Designing a minibinder against holo-[acyl-carrier-protein] synthase

The target is holo-[acyl-carrier-protein] synthase, the enzyme that transfers phosphopantetheine from coenzyme A to acyl carrier protein.

Target sequence: MIVGIGVDTVDIERFDRHLQRTPALRDRLFYGDERELPIASLAARFAAKEALIKALGDSRGLGWHDMQVVRDADRAPSFVHTSALSHELRAVGADRVHLSMTHERTMAPAFVIVECTGPAPTDIPASAVSPDSTANGEHSVENSEPSVNSEPTANGDKQ

Starting minibinder, 65 residues: QSDSKYRAEALPLSNGTYLVIILDKDGNLVATPRVKIKNGKYVSFEFGDVIIKVYPDDDVEVKDL

In silico complex, binder last:
């Protein structure tokens, strides 16, 4: 059963300008080996992280580093099942996340599907899988990031 | 130009959502909140002692409180 769908697209040149102007943004948005990728690949991965947030209904307890994208031997992209991601999937009654992403000329789109492949747990209400009713937090600023160099980004910004 | 404690830029995402990139006056990255323009005109929010206002097409204003 599909729990949520998210889509986003990123303008590669505009994204590149922000990363060049603010080099620390690369480290904020990406973790480990992701940071070394070409700009078009970074743009696609950023679109993937945003699409995941939309598929879940909000960022919940996820930080940017909790949404790590990797490729298998066939170059298929997927999210690493970090403990934070696994926790948020369970919280919405899901057990699987699917990712498709690409880049074409100037744009980098990504698509995310979040699903439950097994029976829904009886202690999770069916209404908990309707994330649009809980997305009111997008009015507010993400106030957990007053300083990049401190540990307070731990509200889901951990590896 | 103001001597504001913070400077901000916006990176547009889809569906009227923006990543706001907040820097201090030394250029250090302070925060990256996500905000959504729901009225098609702008969104504003307080950050420390400033008000940050984000317009469509990633225009950003920063005003002291």
């Amino acid at each position: 059963m599909i729990v949520g769908i998210g889509v986003d697209t990123v303008d590669i040149e505009r994204f590149d300008r922000h990363l060049q102007r603010t080099p620390a943004l690369r480290d904020r948005l990406f973790y480990g080996d992701e940071r070394e990728l070409p700009i078009a690949s970074l743009a696609a991965r950023f679109a993937a992280k945003e699409a995941l947030i939309k598929a879940l209904g909000d960022s919940r307890g996820l930080g940017w580093h909790d949404m790590q994208v990797v490729r298998d031997a066939d170059r298929a992209p997927s999210f690493v099942h970090t403990s934070a991601l696994s926790h948020e999937l369970r919280a919405v009654g899901a057990d699987r996340v699917h990712l498709s992403m690409t880049h074409e000329r100037t744009m980098a789109p990504a698509f995310v599907i979040v699903e439950c492949t097994g029976p829904a747990p009886t202690d999770i209400p069916a209404s908990a899988v309707s994330p649009d009713s809980t997305a009111n937090g997008e009015h507010s600023v993400e106030n957990s990031e007053p300083s990049v160099n401190s540990e307070p980004t731990a509200n889901g910004d951990k590896q | 130009q103001s001597d504001s404690k913070y400077r901000a830029e916006a990176l547009p995402l889809s569906n009227g959502t923006y990543l706001v990139i907040i820097l201090d006056k030394d250029g250090n990255l302070v925060a990256t909140p996500r905000v959504k323009i729901k009225n098609g005109k702008y969104v504003s929010f307080e950050f420390g002692d400033v008000i940050i206002k984000v317009y469509p097409d990633d225009d950003v204003e920063v005003k002291d409180l």

The site is mostly helical. Target Phe15, Leu25, Leu29, Phe46, Ile53 and Trp64 provide nonpolar surface, while Asp8, Arg14, His18, Arg21, Arg28, Glu50 and Lys54 offer charges and hydrogen bonds. The binder meets them mainly through three strands and a loop. Every structure and outcome described here is computed rather than measured.

Trial 1. With p.Ala10Tyr + p.Leu23Thr, the design ranks about level with the start, which remains the running best. Binder Tyr10 hydrogen-bonds through its backbone to target Arg14 and His18, whereas alanine only grazed His18. Binder position 23 brushes target Thr22 either way. The added contacts bring no net advantage.

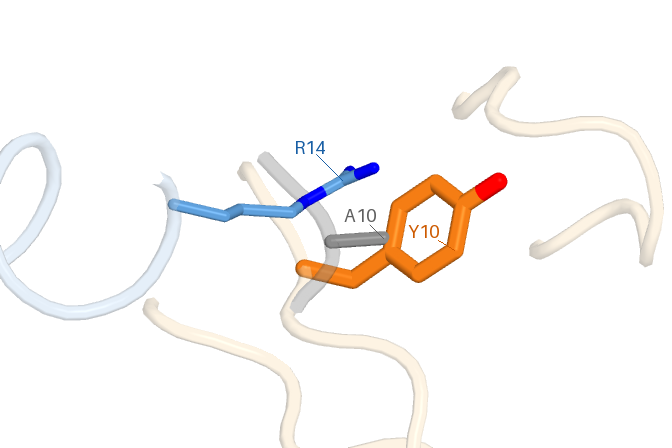
Close-up of p.Ala10Tyr with target Arg14, showing the old side chain in gray, the new one in orange and the target residue in blue. Only one of the repeated predictions is pictured each time, with dashes for its possible hydrogen bonds; the text goes by what most predictions agree on, which may be fewer bonds.

Trial 2. The pair p.Ile21Phe + p.Val35Ala scores far below the running best. Binder Ile21, on the second strand, rests against target His18 and Leu25, while binder Val35 hardly reaches the target. The variant cannot be placed reliably. A rigid aromatic ring may crowd the space that isoleucine fills, although the two mutations are not separated.

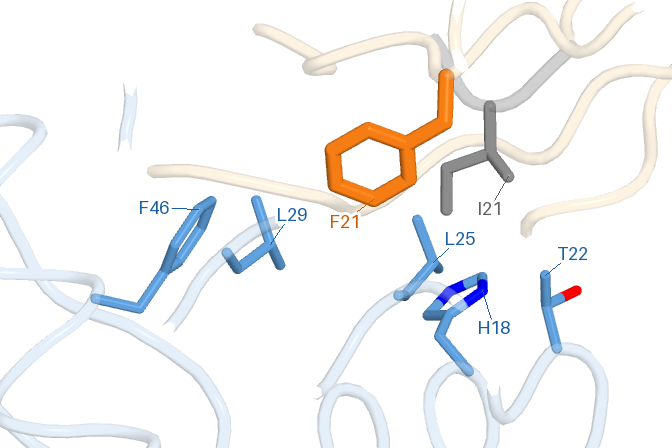
The p.Ile21Phe mutation with target His18, Thr22, Leu25, Leu29 and Phe46.

Trial 3. After p.Leu11Thr + p.Leu13Val, the modelled interaction gets weaker. On the binder's first strand, Leu11 spans target Arg14, Phe15, His18 and Phe46, but the shorter, more polar threonine retains only His18. Binder Val13 keeps leucine's contacts with target Phe46 and Glu50, so lost packing at position 11 is a plausible, unproven cause.

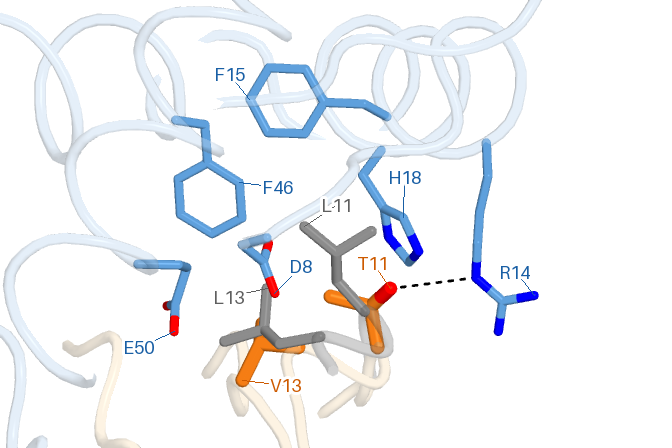
The p.Leu11Thr + p.Leu13Val mutations with target Asp8, Arg14, Phe15, His18, Phe46 and Glu50.

Trial 4. The variant p.Ser14Gly + p.Gly16Asn underperforms in silico. Binder Ser14 hydrogen-bonds to target Asp8, Lys54 and the backbone of Val7; glycine holds none of these. Binder loop position 16 makes no lasting contact before or after. Removing the hydroxyl and loosening the backbone probably releases this end of the first strand.

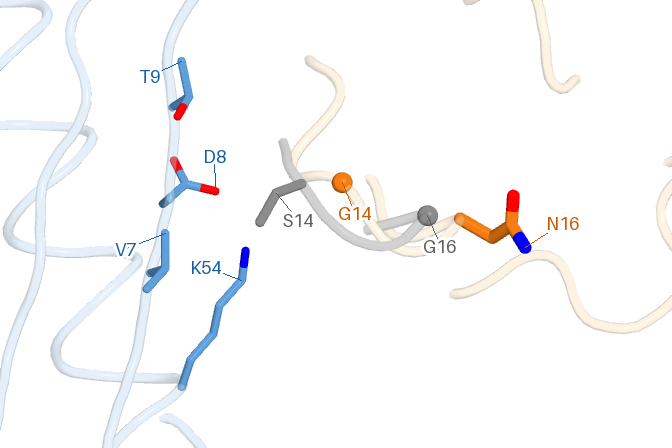
The p.Ser14Gly + p.Gly16Asn mutations with target Val7, Asp8, Thr9 and Lys54.

Trial 5. On its own, p.Leu11Ser ranks worse than the running best. No dependable binding arrangement emerges, so the new contacts are unknown. Serine is presumably too small and polar to replace leucine against the rings of target Phe15, His18 and Phe46, a reading that also fits the threonine in trial 3.

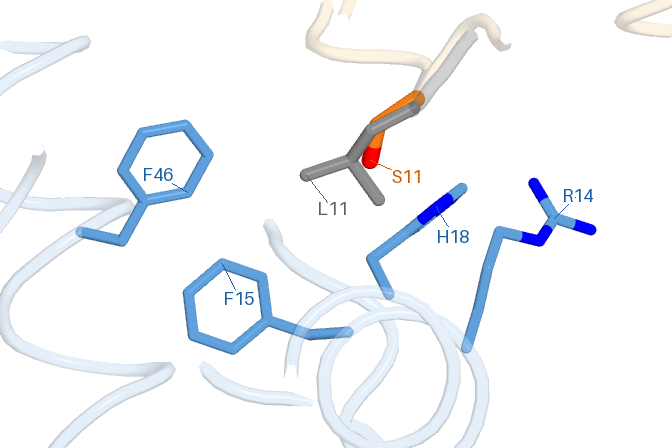
The p.Leu11Ser mutation with target Arg14, Phe15, His18 and Phe46.

Trial 6. The mutation p.Ile21Met scores below the running best. Methionine still meets target His18 and Leu25, but the binder moves: its Leu11 leaves target Arg14, its Leu19 leaves target Leu29, and its Ser14 loses a backbone hydrogen bond to target Asp8. Together with trial 2, this suggests that isoleucine's compact, branched shape matters as well as its nonpolar character.

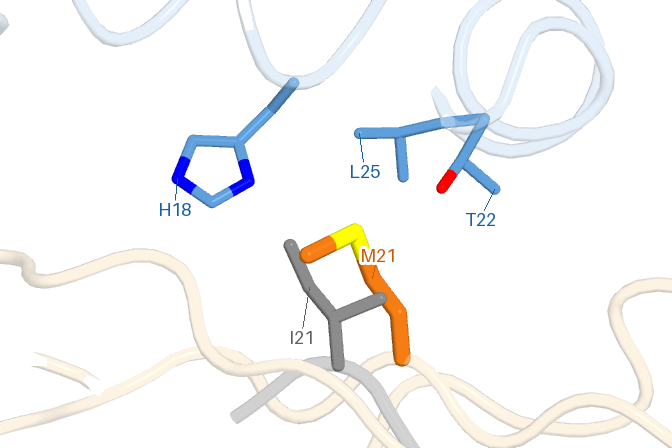
The p.Ile21Met mutation with target His18, Thr22 and Leu25.

Trial 7. With p.Lys36His, the design ranks better and becomes the running best. Binder Lys36, on the third strand, only skims target Glu138, and histidine has no persistent target partner. The binder settles differently, but the contacts do not explain the gain.

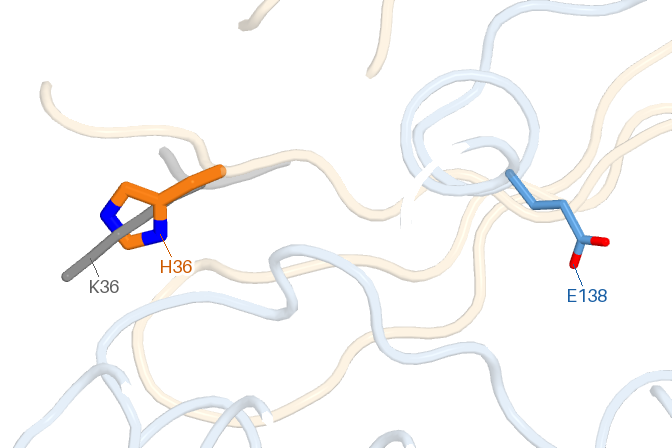
The p.Lys36His mutation with target Glu138.

Trial 8. Adding p.Leu29Gln + p.Thr32Glu makes the modelled interaction much weaker. The binder's loop residue Leu29 lies across target Thr22, Ala24, Leu25 and Arg28, whereas glutamine keeps only Arg28. Binder Glu32 preserves threonine's hydrogen bond to target Trp64 and leans on that residue instead of Arg28. Binder Leu11 also loses target Arg14 and Phe15. New hydrogen bonds to target Thr22 apparently cannot repay the lost nonpolar packing.

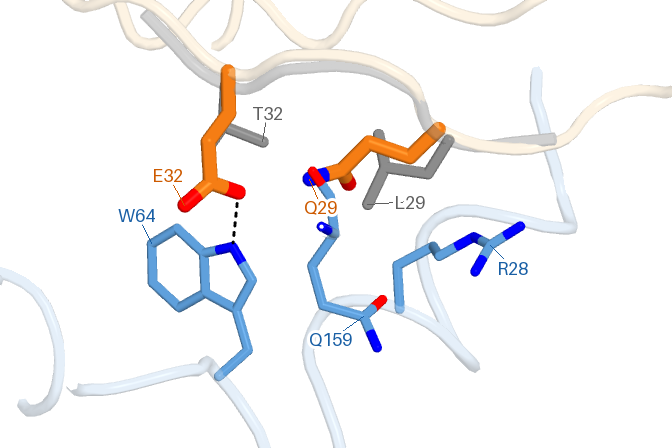
The p.Leu29Gln + p.Thr32Glu mutations with target Arg28, Trp64 and Gln159, the old binder laid onto the new pose.

Trial 9. The combination p.Leu13Thr + p.Ser44Asp outperforms the running best in silico, and both mutations are carried forward. Binder Thr13 touches target Phe46 and Glu50, as leucine did, while binder position 44 has no stable contact in either form. A smaller, hydroxyl-bearing residue may suit this boundary between aromatic and charged surface, but neither mutation can be credited alone.

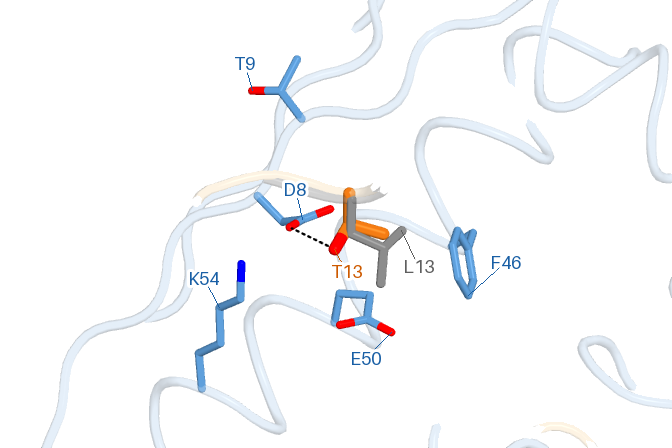
The p.Leu13Thr mutation with target Asp8, Thr9, Phe46, Glu50 and Lys54, the old binder laid onto the new pose.

Trial 10. With p.Glu9Tyr + p.Tyr42His, the design ranks far worse. Binder Glu9 hydrogen-bonds to target His18 and forms a salt bridge with target Arg21, while binder Tyr42 has no regular partner. The variant's placement is uncertain. Neutral tyrosine cannot reproduce the charge pair, which may account for some of the drop.

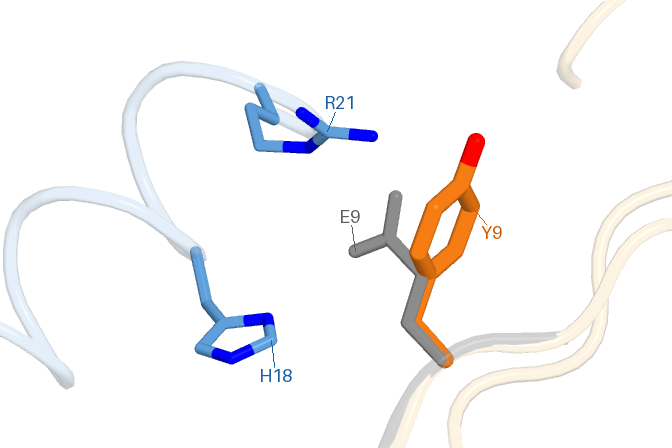
The p.Glu9Tyr mutation with target His18 and Arg21, the variant laid onto the earlier design's pose.

Trial 11. The pair p.Thr13Ile + p.Tyr42Gln scores below the running best. Isoleucine retains contact with target Phe46 and Glu50, and binder position 42 remains unengaged. However, neighboring binder Ser14 loses its backbone hydrogen bonds to target Asp8 and Lys54. Extra nonpolar bulk at position 13 may displace the strand.

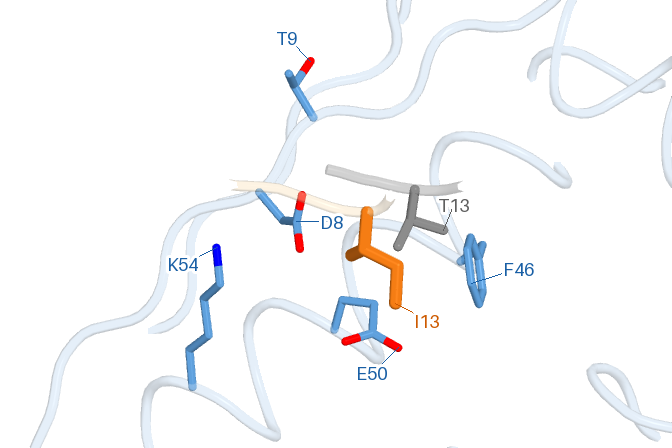
The p.Thr13Ile mutation with target Asp8, Thr9, Phe46, Glu50 and Lys54.

Trial 12. The variant p.Ser14Arg + p.Leu23Phe underperforms heavily in silico and yields no trustworthy pose. Arginine puts a long, positive side chain where binder Ser14 bonded to target Asp8 and Lys54, so crowding or repulsion by the lysine is plausible. The larger ring at binder position 23, near target Thr22, could also contribute.

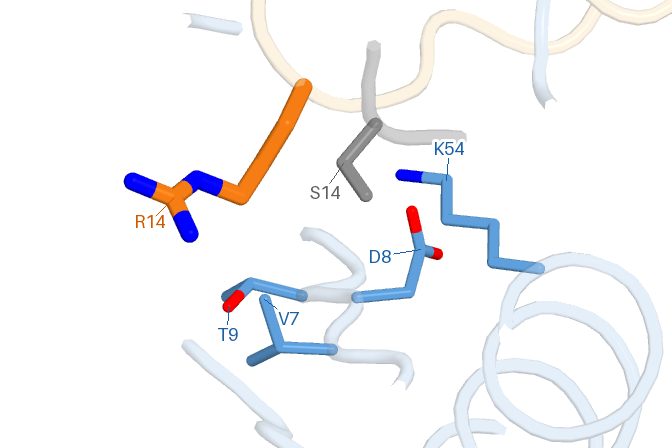
The p.Ser14Arg mutation with target Val7, Asp8, Thr9 and Lys54.

Trial 13. After p.Arg34Tyr, the modelled interaction gets far weaker. From the third strand, binder Arg34 forms a salt bridge with target Glu50 and lies against Ile53 and Trp64. Tyrosine touches and hydrogen-bonds to Glu50 but gives up the charge pair and both nonpolar partners. Arginine's combination of reach and positive charge appears to be what fits here.

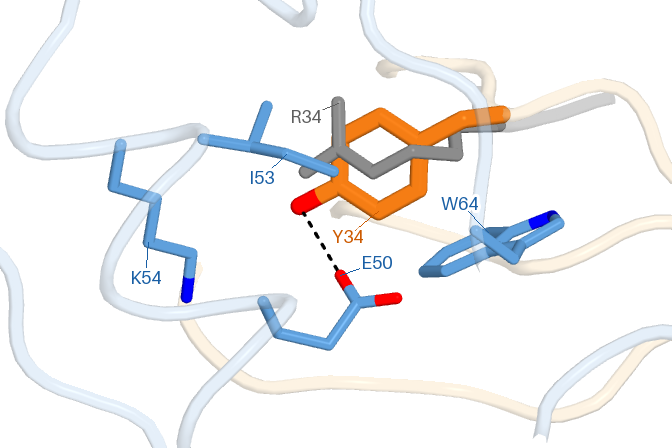
The p.Arg34Tyr mutation with target Glu50, Ile53, Lys54 and Trp64.

Trial 14. Together, p.Thr13Lys + p.Leu19Met rank far worse than the running best. The predicted complex is too uncertain to assign new contacts. Lysine may be too long for threonine's place, despite the opposite charge of target Glu50. Alternatively, flexible methionine may fit poorly where binder Leu19 meets target Leu29, Phe46 and Trp64.

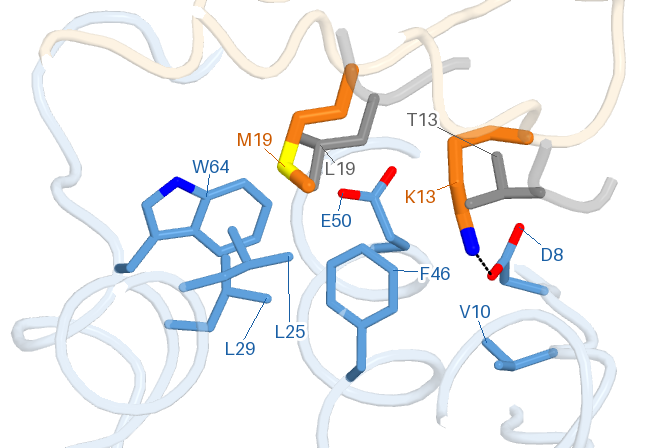
The p.Thr13Lys + p.Leu19Met mutations with target Asp8, Val10, Leu25, Leu29, Phe46, Glu50 and Trp64.

Trial 15. The design carrying p.Glu9Arg + p.Lys41Ile scores below the running best. Binder Arg9 hydrogen-bonds to target His18 and Thr22, but the salt bridge to target Arg21 gives way to adjacent positive charges. Binder Asp58 also loses its bridge to target Arg14, and binder position 41 makes no sustained contact either way. As in trial 10, a negative charge seems preferable at position 9.

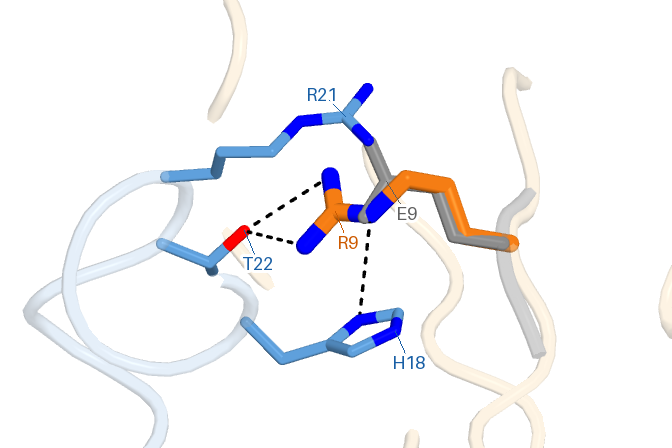
The p.Glu9Arg mutation with target His18, Arg21 and Thr22.

Trial 16. Alone, p.Thr13Pro underperforms by a wide margin in silico. Threonine's contacts with target Phe46 and Glu50 disappear, as does the backbone hydrogen bond from binder Ser14 to target Asp8. Proline lacks an amide hydrogen and restricts the backbone, so it probably distorts the first strand.

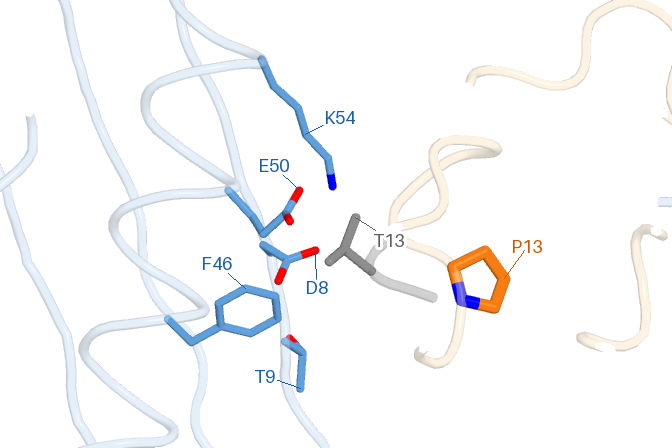
The p.Thr13Pro mutation with target Asp8, Thr9, Phe46, Glu50 and Lys54.

Trial 17. With p.Leu23Val + p.Asp58Ala, the modelled interaction gets stronger, and both mutations are kept. Valine, like leucine, only brushes target Thr22, and alanine gives up the salt bridge to target Arg14. As the binder shifts, its Glu9 gains packing against target His18 and its Ile21 against target Thr22, while its Thr32 and Arg34 each lose some packing. The new seating may outweigh these losses, though the contacts do not settle the cause.

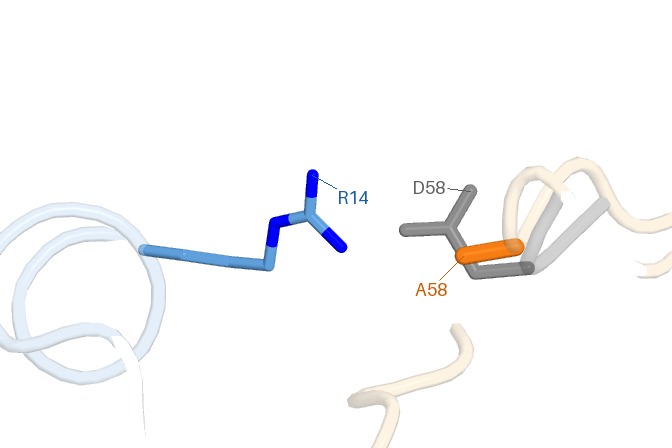
The p.Asp58Ala mutation with target Arg14.

The best design overall is that of trial 17, carrying p.Leu13Thr + p.Leu23Val + p.Lys36His + p.Ser44Asp + p.Asp58Ala. It ranks far better than the start, and its interface is predicted with confidence.

Final sequence: QSDSKYRAEALPTSNGTYLVIIVDKDGNLVATPRVHIKNGKYVDFEFGDVIIKVYPDADVEVKDL

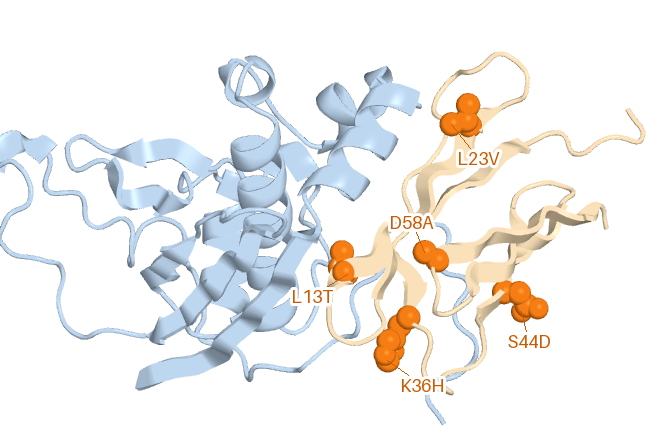
The whole final complex, with the target pale blue, the binder pale orange and the side chains that differ from the start as orange spheres.

The predictions favor a binder that covers this target's nonpolar surface with branched aliphatic side chains. Binder Leu11 lies against target Phe15 and Phe46, binder Leu19 against target Leu29, Phe46 and Trp64, and binder Ile21 and Leu29 around target Leu25. They also favor matched polar partners: binder Glu9 for target His18 and Arg21, binder Arg34 for target Glu50, and the small binder Ser14 for target Val7, Asp8 and Lys54. Threonine appears to suit binder position 13, while the salt bridge from position 58 seems dispensable.

Single mutations argue against serine at binder position 11, proline at 13, methionine at 21 and tyrosine at 34. Paired mutations suggest, less firmly, avoiding loss of the negative charge at 9, bulky residues at 13, glycine or arginine at 14, and a polar residue at 29.